Client: What is the target, and where does the binder sit?

Consultant: It is a Cof-like hydrolase from Lachnospiraceae. The site combines a helix and its flanking loops, some exposed strand residues and several charged loops.

Target sequence: MNIFEKKKIKVKDAVLALDLDGTLTNSKKEITENTIDAIDRFIKAGGTVVLASGRPTFGVTPVANILGLEEKGGYILSYNGGYFFDCKNNKELFIKELTHEYLPVLEEQAKHFGVNLMTYNHDKAYALDIEEPYYTMEVTINKFIRIKADPLTPQITFPIIKCLMTAPGEHLAEVEKEMKKLWDGKLNIVRSEPYFLELTEVGIDKANTITNMTKKLGKDVGNLICCGDGFNDLSMIKAAGIGVAMANAQEKVRQAADYITKSNDEDGIVDVIEKLFYWDR

Client: The starting design is this 90-residue, four-helix minibinder: DPDLSDDDLDFIEELLEEVMQFIYRFYLRMNGVNPDDIDDDEFNAQVDEYFDDVDRNLLRELIKIELRKYRDPDETRRAVKDQVDRAMSR

Structure prediction before any mutation:
């Protein structure tokens, strides 16, 4: 008996949490018409959609717009769980704010190590050095407005969730080691790319946020279906009522999942939605 | 730059154009626009508008970093496109 038959999750009670890249988008970075149509049918049948991403919220909003979540309803989980947003009601439901008193320490450390430091507010990317190539890559990909902020701390008068240190990868690897020693677990420190060191409040986790927000929405965590492909999806997939790995997922992610769907190039999300509909009877 | 030949500079400009188009196609797709529906002249005009001179210069610096590291156009092209693709996948 397959996991969908065993669970018999009703579509109207289902919460479908979808990672973006490698899950919702194919290898061409597109969301196929078949996937858009399947998600639309799922929402119209009363299902709840959550876009789950490591991106800043501004980088997720265009995907929500493609799916029509502002009109149809749906949610954004951004910053790997640091933020949860109701698209239809235009309302922040959760924010895990970086402790503001950390900023002057992080700024001093960035200058000490000779690396760039940046953060976000809506469509703006604030940085010590706006002429640094890795900062520019982030800006041009997400269409951020560049804001030179040196010193950074006095200009950050709004809540932030994440800082990035940016530098060449060999240098940043050493910075990562030293930063982990200095913070002794008081800060979440992750090198997401050789040239990006991500700095967030401890306790930011896709699994914690998706399960807590599922309950806040009046839904049962047993009706949560989580789909993903990367290591940052692993905790969410384990916490779900049905954990789904894409066929293109990392091996450890596939091993942890209850179901392996088709790849992101084979409309794997359509497969999941069709199974939910099929066993809703 | 004293370390870069005229052939290197031509390559940098060629790869810059490829990278800008790659980023802009991603931007269009993420905003629900199929880039293949845009006439080539209009597409190029939109790319030129999307990237200002500061963007272009700093993307050139990214390309130069990888070219100095690999000293090979094919390896440089692969490395730069891979970096941009991974950043678009975060």
């Amino acid at each position: 008996m397959n996991i969908f038959e065993k669970k018999k999750i009703k579509v109207k009670d289902a919460v479908l949490a979808l990672d973006l890249d490698g899950t919702l988008t194919n290898s061409k970075k597109e969301i196929t018409e078949n996937t858009i149509d399947a998600i639309d049918r799922f929402i119209k049948a009363g299902g709840t959609v959550v876009l789950a991403s490591g991106r800043p919220t501004f980088g997720v909003t265009p995907v929500a717009n493609i799916l029509g979540l502002e009109e149809k309803g749906g949610y954004i989980l951004s910053y790997n769980g640091g933020y949860f947003f109701d698209c239809k009601n235009n309302k922040e439901l959760f924010i895990k704010e970086l402790t503001h008193e950390y900023l002057p320490v992080l700024e001093e450390q960035a200058k000490h190590f000779g690396v760039n430091l940046m953060t976000y507010n809506h469509d703006k990317a604030y940085a010590l050095d706006i002429e640094e190539p890795y900062y520019t890559m982030e800006v041009t990909i997400n269409k951020f407005i560049r804001i030179k902020a040196d010193p950074l701390t006095p200009q950050i008068t709004f809540p932030i969730i994440k800082c990035l240190m940016t530098a060449p990868g060999e240098h940043l690897a050493e910075v990562e080691k030293e930063m982990k020693k200095l913070w002794d677990g008081k800060l979440n420190i992750v090198r997401s790319e050789p040239y990006f060191l991500e700095l967030t409040e401890v306790g930011i986790d896709k699994a914690n946020t998706i399960t807590n927000m599922t309950k806040k929405l009046g839904k049962d965590v047993g009706n949560l279906i989580c789909c993903g492909d990367g290591f940052n999806d692993l905790s969410m997939i384990k916490a779900a009522g049905i954990g789904v790995a894409m066929a293109n997922a990392q091996e450890k992610v596939r091993q942890a999942a209850d179901y392996i769907t088709k790849s992101n190039d084979e409309d794997g999300i359509v497969d999941v939605i069709e199974k939910l509909f099929y066993w809703d009877r | 730059d004293p370390d870069l030949s005229d052939d290197d500079l031509d390559f940098i400009e060629e790869l810059l154009e490829e990278v800008m188009q790659f980023i802009y196609r991603f931007y269009l797709r993420m905003n629900g626009v199929n880039p293949d529906d845009i006439d080539d002249d209009e597409f190029n005009a939109q790319v030129d508008e999307y990237f200002d001179d500061v963007d272009r210069n700093l993307l050139r610096e990214l390309i130069k970093i990888e070219l100095r590291k690999y000293r090979d156009p094919d390896e440089t092209r692969r490395a730069v496109k891979d970096q941009v693709d991974r950043a678009m996948s975060r």

What are your answers based on?

Consultant: Every structure and outcome here is a computed prediction, with no binding measurements behind it.

Client: Would L62N/R90A be a step backward for this binder?

Consultant: Yes, predicted binding worsens. Binder L62, in helix 3, rests against target Y134, while the terminal R90 forms salt bridges with target E138 and E198. Losing either the hydrophobic contact or the charge could hurt, but the mutant cannot be placed reliably, so its contacts are unknown.

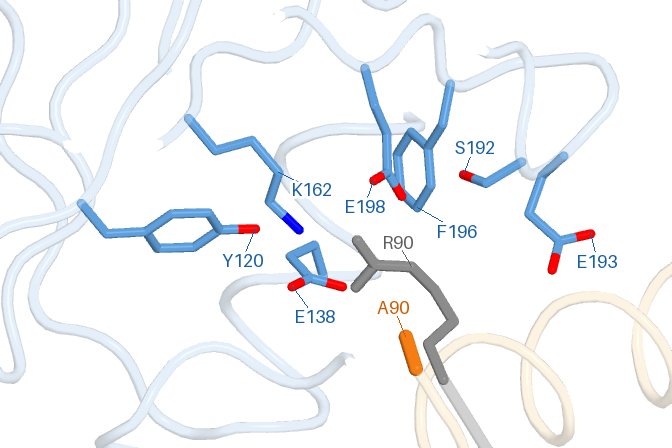
R90A near target E138, F196 and E198, with the old side chain gray, the new one orange and target residues blue. Here and below, any dashes link polar atoms that lie close in one sampled model; some don't hold up in repeat predictions, and the text doesn't count them.

Client: How would you describe the impact of M30K/D55W?

Consultant: Negative, most likely. Binder M30, in helix 1, touches target V63, and D55, in helix 3, pairs with target R146. Tryptophan cannot make that salt bridge, and lysine brings charge to a hydrophobic contact. Either may matter; the mutant's placement is again uncertain.

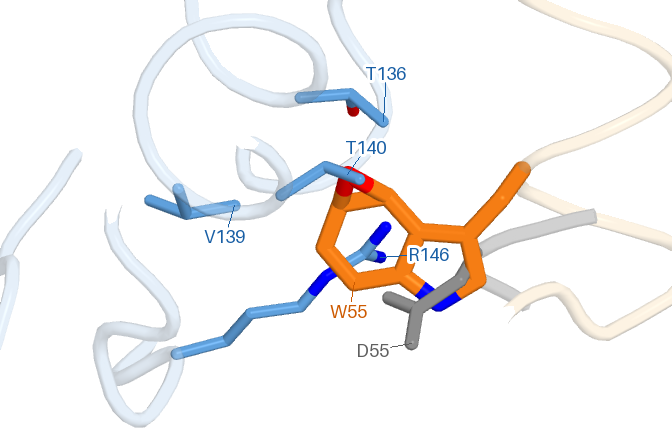
D55W with target T140 and R146.

Client: Is V54Q a gain or a loss?

Consultant: Seemingly a gain. In helix 3, valine hardly reaches target R146, whereas the longer glutamine lies against it, a plausible benefit. Binder I23 also picks up target T140, although Y50 loses a backbone hydrogen bond to target K143. This mutant becomes the current lead.

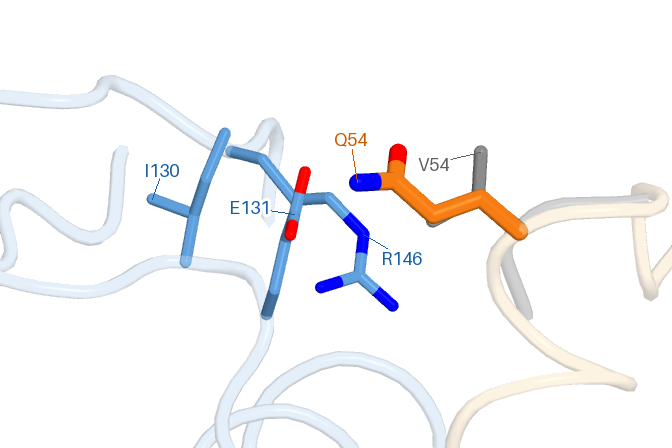
V54Q with target I130, E131 and R146.

Client: Would N31H/M88A set the current lead back?

Consultant: No, it is a large predicted step forward. In helix 1, H31 settles against target P62, which asparagine only grazes. In helix 4, A88 gives up methionine's contact with target I141, but binder A87 takes that up, and Y50 regains its bond to target K143. A smaller side chain may let the helix seat better, though the credit cannot be divided. Both swaps join the current lead.

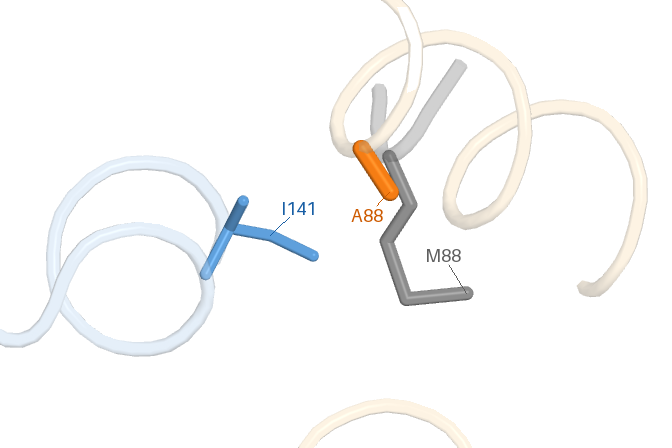
M88A with target I141.

Client: What impact does R29W have?

Consultant: Strongly negative, most likely. Binder R29, in helix 1, forms a salt bridge with target E30 and a hydrogen bond to the backbone of target K28. A bulky, neutral ring seems a poor substitute at this charged loop, and no dependable binding arrangement emerges.

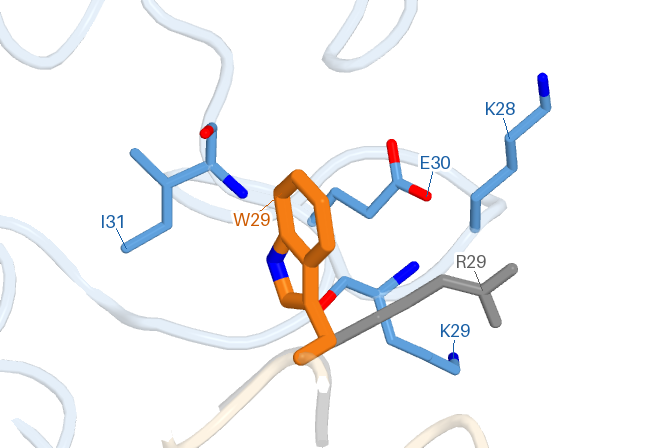
R29W with target K28, K29 and E30.

Client: Is L59M/Q83Y a gain or a loss?

Consultant: Seemingly a heavy loss. In helix 3, M59 largely lets go of target T136, which leucine touches. In helix 4, Y83 adds target Y134 and M137 to glutamine's contact with Y195, but binder A88 loses its backbone hydrogen bond to target R55. The rigid ring might shift the helix, or the weaker contact at 59 might be responsible.

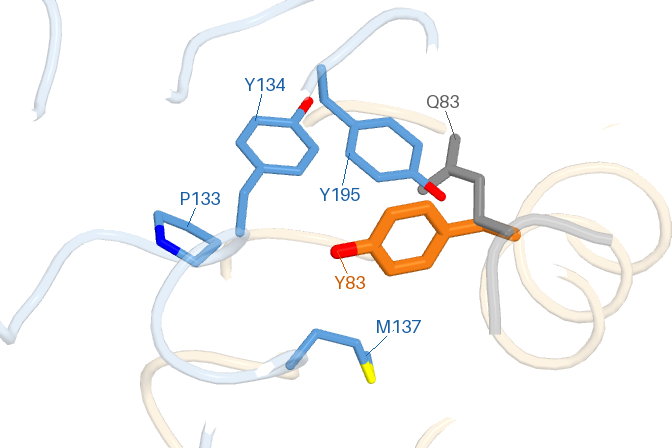
Q83Y with target Y134, M137 and Y195.

Client: Would Q83E/A88H be a step backward?

Consultant: Yes, predicted binding worsens sharply. Both sit in helix 4, where E83 adds target M137 and H88 reaches target I141. Those extra contacts do not explain the drop. Possibly a negative charge is unwelcome beside M137 and Y195, or histidine crowds the space alanine leaves.

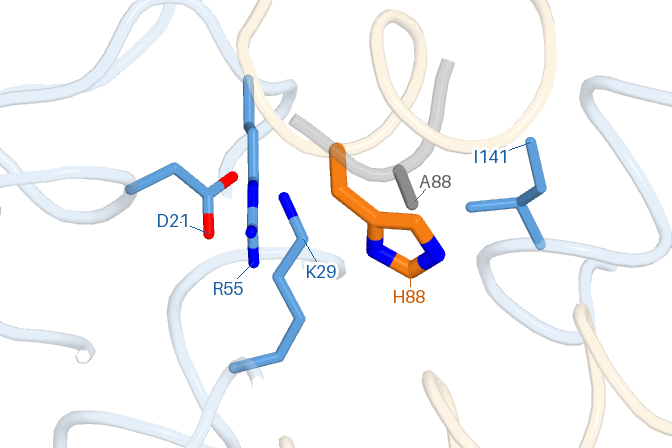
A88H with target R55 and I141.

Client: How would you describe the impact of R29A?

Consultant: Negative, most likely. Alanine still touches target K29 and E30, but the salt bridge to E30 and the hydrogen bond to K28 disappear. Together with the tryptophan result, this suggests that arginine's charged tip matters in helix 1.

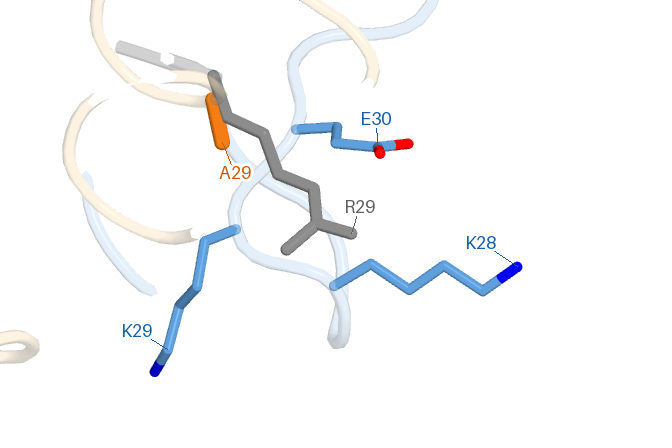
R29A with target K28, K29 and E30.

Client: Does R90H come out as a gain or a loss?

Consultant: Seemingly a loss. In the current lead, the terminal arginine pairs with target E138 and lies against F196. Histidine, shorter and mostly neutral, only brushes nearby target residues such as S192 and E193. The position apparently needs reach and positive charge.

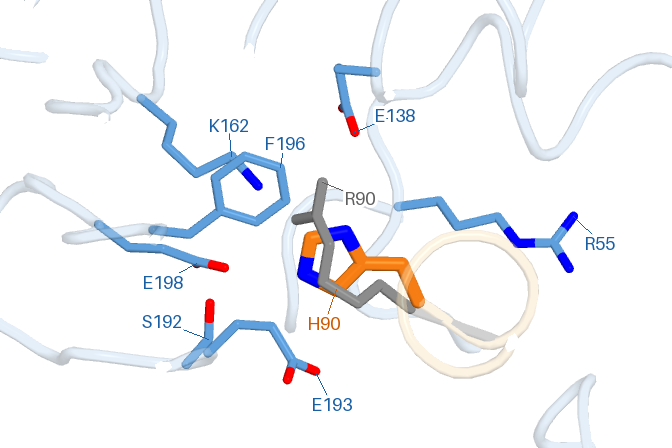
R90H with target E138, S192, E193 and F196.

Client: Would I23L/Q54K be a step backward?

Consultant: Yes, a large one in the prediction. In helix 1, isoleucine touches target T140 and I141, while leucine keeps only I141. K54 trades target R146 for a salt bridge with E131. Binder A87 and A88 also lose their respective holds on target I141 and R55. Isoleucine's branching may fit better, but this pair cannot establish that.

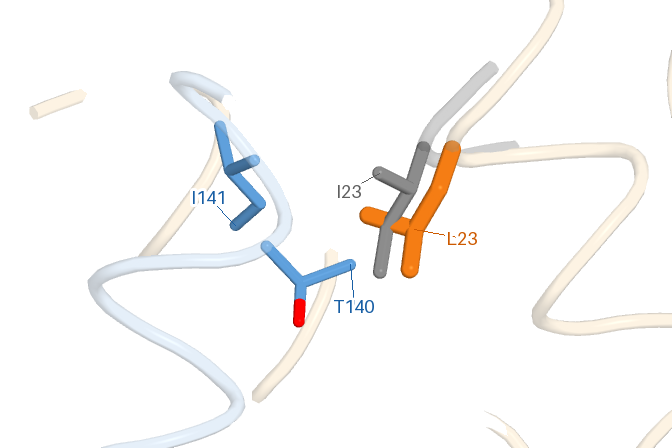
I23L with target T140 and I141.

Client: What is the impact of M30K/S89I?

Consultant: Very negative, most likely. Binder M30 makes only glancing contacts in the current lead; lysine gains target P62 and a hydrogen bond to N142, but puts its positive charge near target R55. In helix 4, I89 cannot make serine's hydrogen bond to target K29. Both the repulsion and the missing bond are plausible costs.

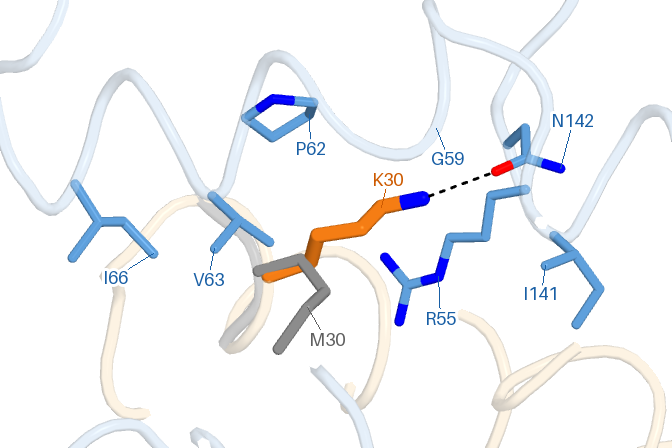
M30K with target R55, P62 and N142.

Client: Is L58G/Q83M a gain or a loss?

Consultant: Seemingly a large gain. In helix 3, glycine gives up most of leucine's contact with target E131 and T136. M83 extends from target Y195 to Y134 and M137, a patch well suited to a flexible hydrophobic chain. Y83 reaches the same residues in a losing mutant, so contact alone is no explanation; flexibility, or the room freed at 58, may matter. The current lead takes both swaps.

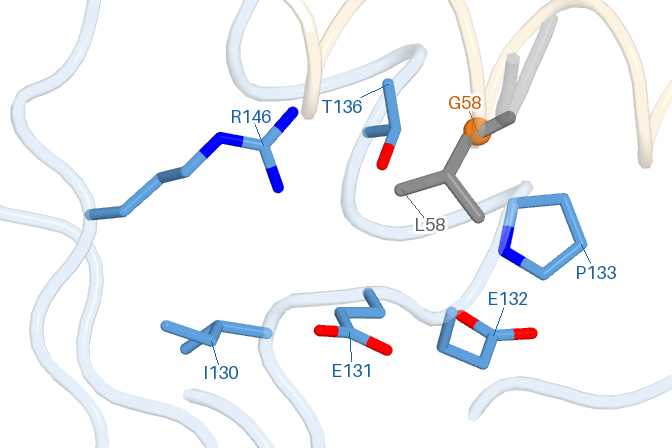
L58G with target E131, P133 and T136.

Client: Would F26D/G58Y be a step backward?

Consultant: Yes, predicted binding falls steeply. In helix 1, D26 gains a salt bridge with target K29 but loses phenylalanine's contact with I141. Y58 hydrogen-bonds to target E131 and presses against T136 and R146. Meanwhile binder I23 and Y50 lose their links to target T140, and Y27 leaves target K143, suggesting that the binder is pushed out of position.

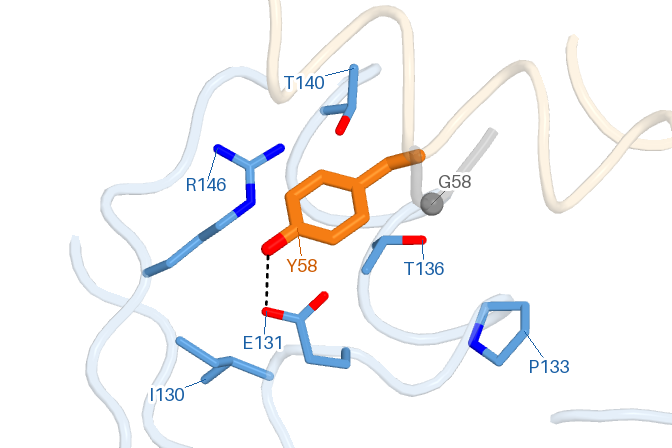
G58Y with target E131, T136 and R146.

Client: How would you describe the impact of F26N/Q54K?

Consultant: Negligible, most likely. N26 loses target I141 and scarcely meets K29, while K54 keeps target R146, adds I130 and pairs with E131. The effects may cancel, or both may be small. Lysine's tolerance here casts suspicion on I23L in the earlier pair, although the lead has since changed.

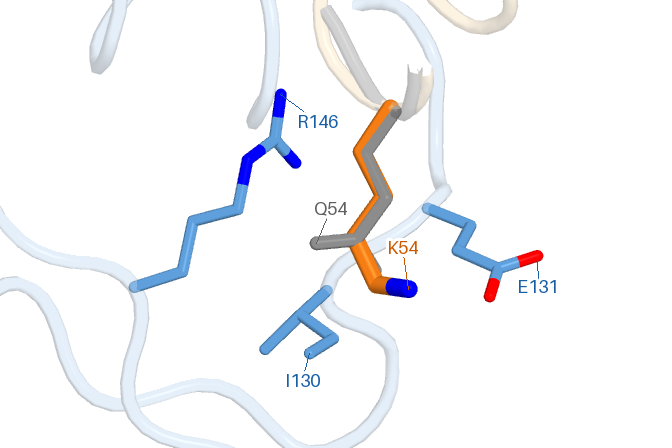
Q54K with target I130, E131 and R146.

Client: Is D55L/L59M a gain or a loss?

Consultant: Seemingly a loss. In helix 3, L55 touches target R146 but gives up aspartate's salt bridge and its contact with T140. M59 keeps target T136 and adds M137. Binder D52 now pairs with target R146, apparently without making up the difference, though neither swap is isolated.

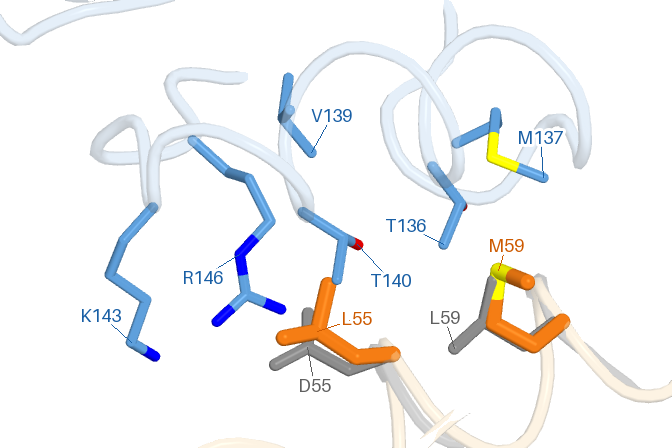
D55L/L59M with target T136, M137, T140 and R146.

Client: Would V84I/R86H be a step backward?

Consultant: No, the prediction is more like standing still. In helix 4, the larger I84 makes fuller contact with target M137, while H86 loses arginine's salt bridge with target E193. Better packing may offset the lost charge pair, or neither may count for much.

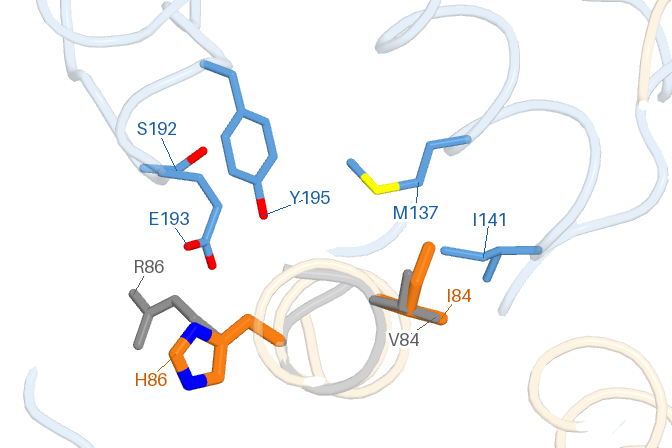
V84I/R86H with target M137, I141 and E193.

Client: What impact does Q54R have?

Consultant: Negligible, most likely. Arginine adds target I130 and a salt bridge with E131, but sits close to the positive R146. Attraction and repulsion may balance, and Q54 stays.

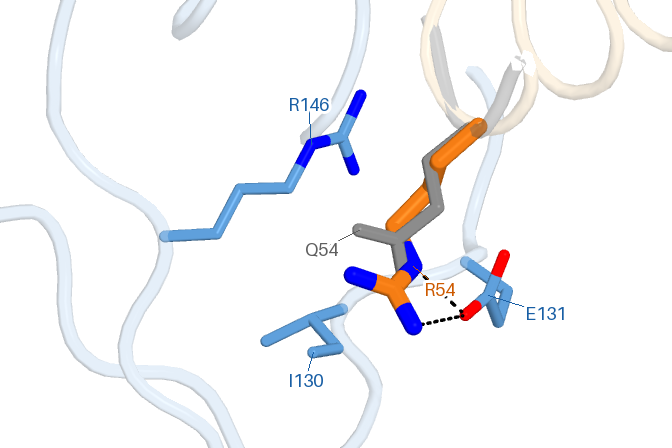
Q54R with target I130, E131 and R146.

Client: Which design is best overall?

Consultant: The one carrying N31H/V54Q/L58G/Q83M/M88A. Its predicted binding is far better than the start's, and its interface is modelled with confidence.

Final sequence: DPDLSDDDLDFIEELLEEVMQFIYRFYLRMHGVNPDDIDDDEFNAQVDEYFDDQDRNGLRELIKIELRKYRDPDETRRAVKDMVDRAASR

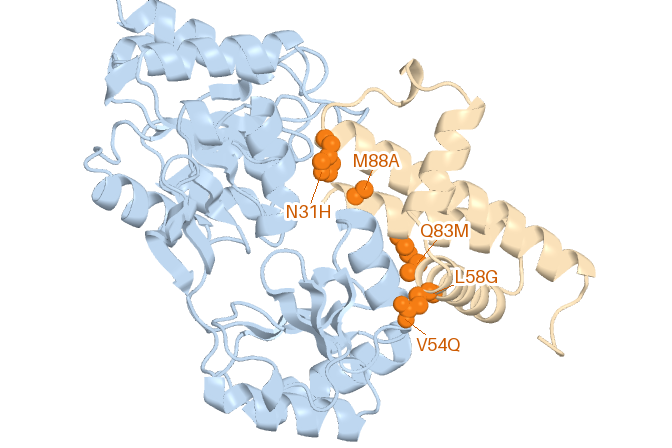
The final complex, with the target pale blue, the binder pale orange and side chains that differ from the start as orange spheres.

Client: What does this target want from a binder?

Consultant: The predictions favor a largely hydrophobic cover over the target's P133 to I141 helix, supplied by binder I23, F26, F51, L59, L62, M83 and A87, with Y50 hydrogen-bonding to target T140 and K143. Around that, they favor arginine at binder 29 for target E30, arginine at 90 for the acidic patch by target F196, and a long polar side chain at 54. Those preferences have single-swap support.

On the less certain evidence of paired swaps, they favor flexible methionine at binder 83, small residues at 58 and 88, histidine at 31 against target P62, aspartate at 55 for target R146, and serine at 89 for target K29. They argue against rings at binder 58, 83 or 88, lysine at 30 near target R55, and stripping the charge from binder 29 or 90. Extra contacts alone are a poor guide, especially when they displace existing ones.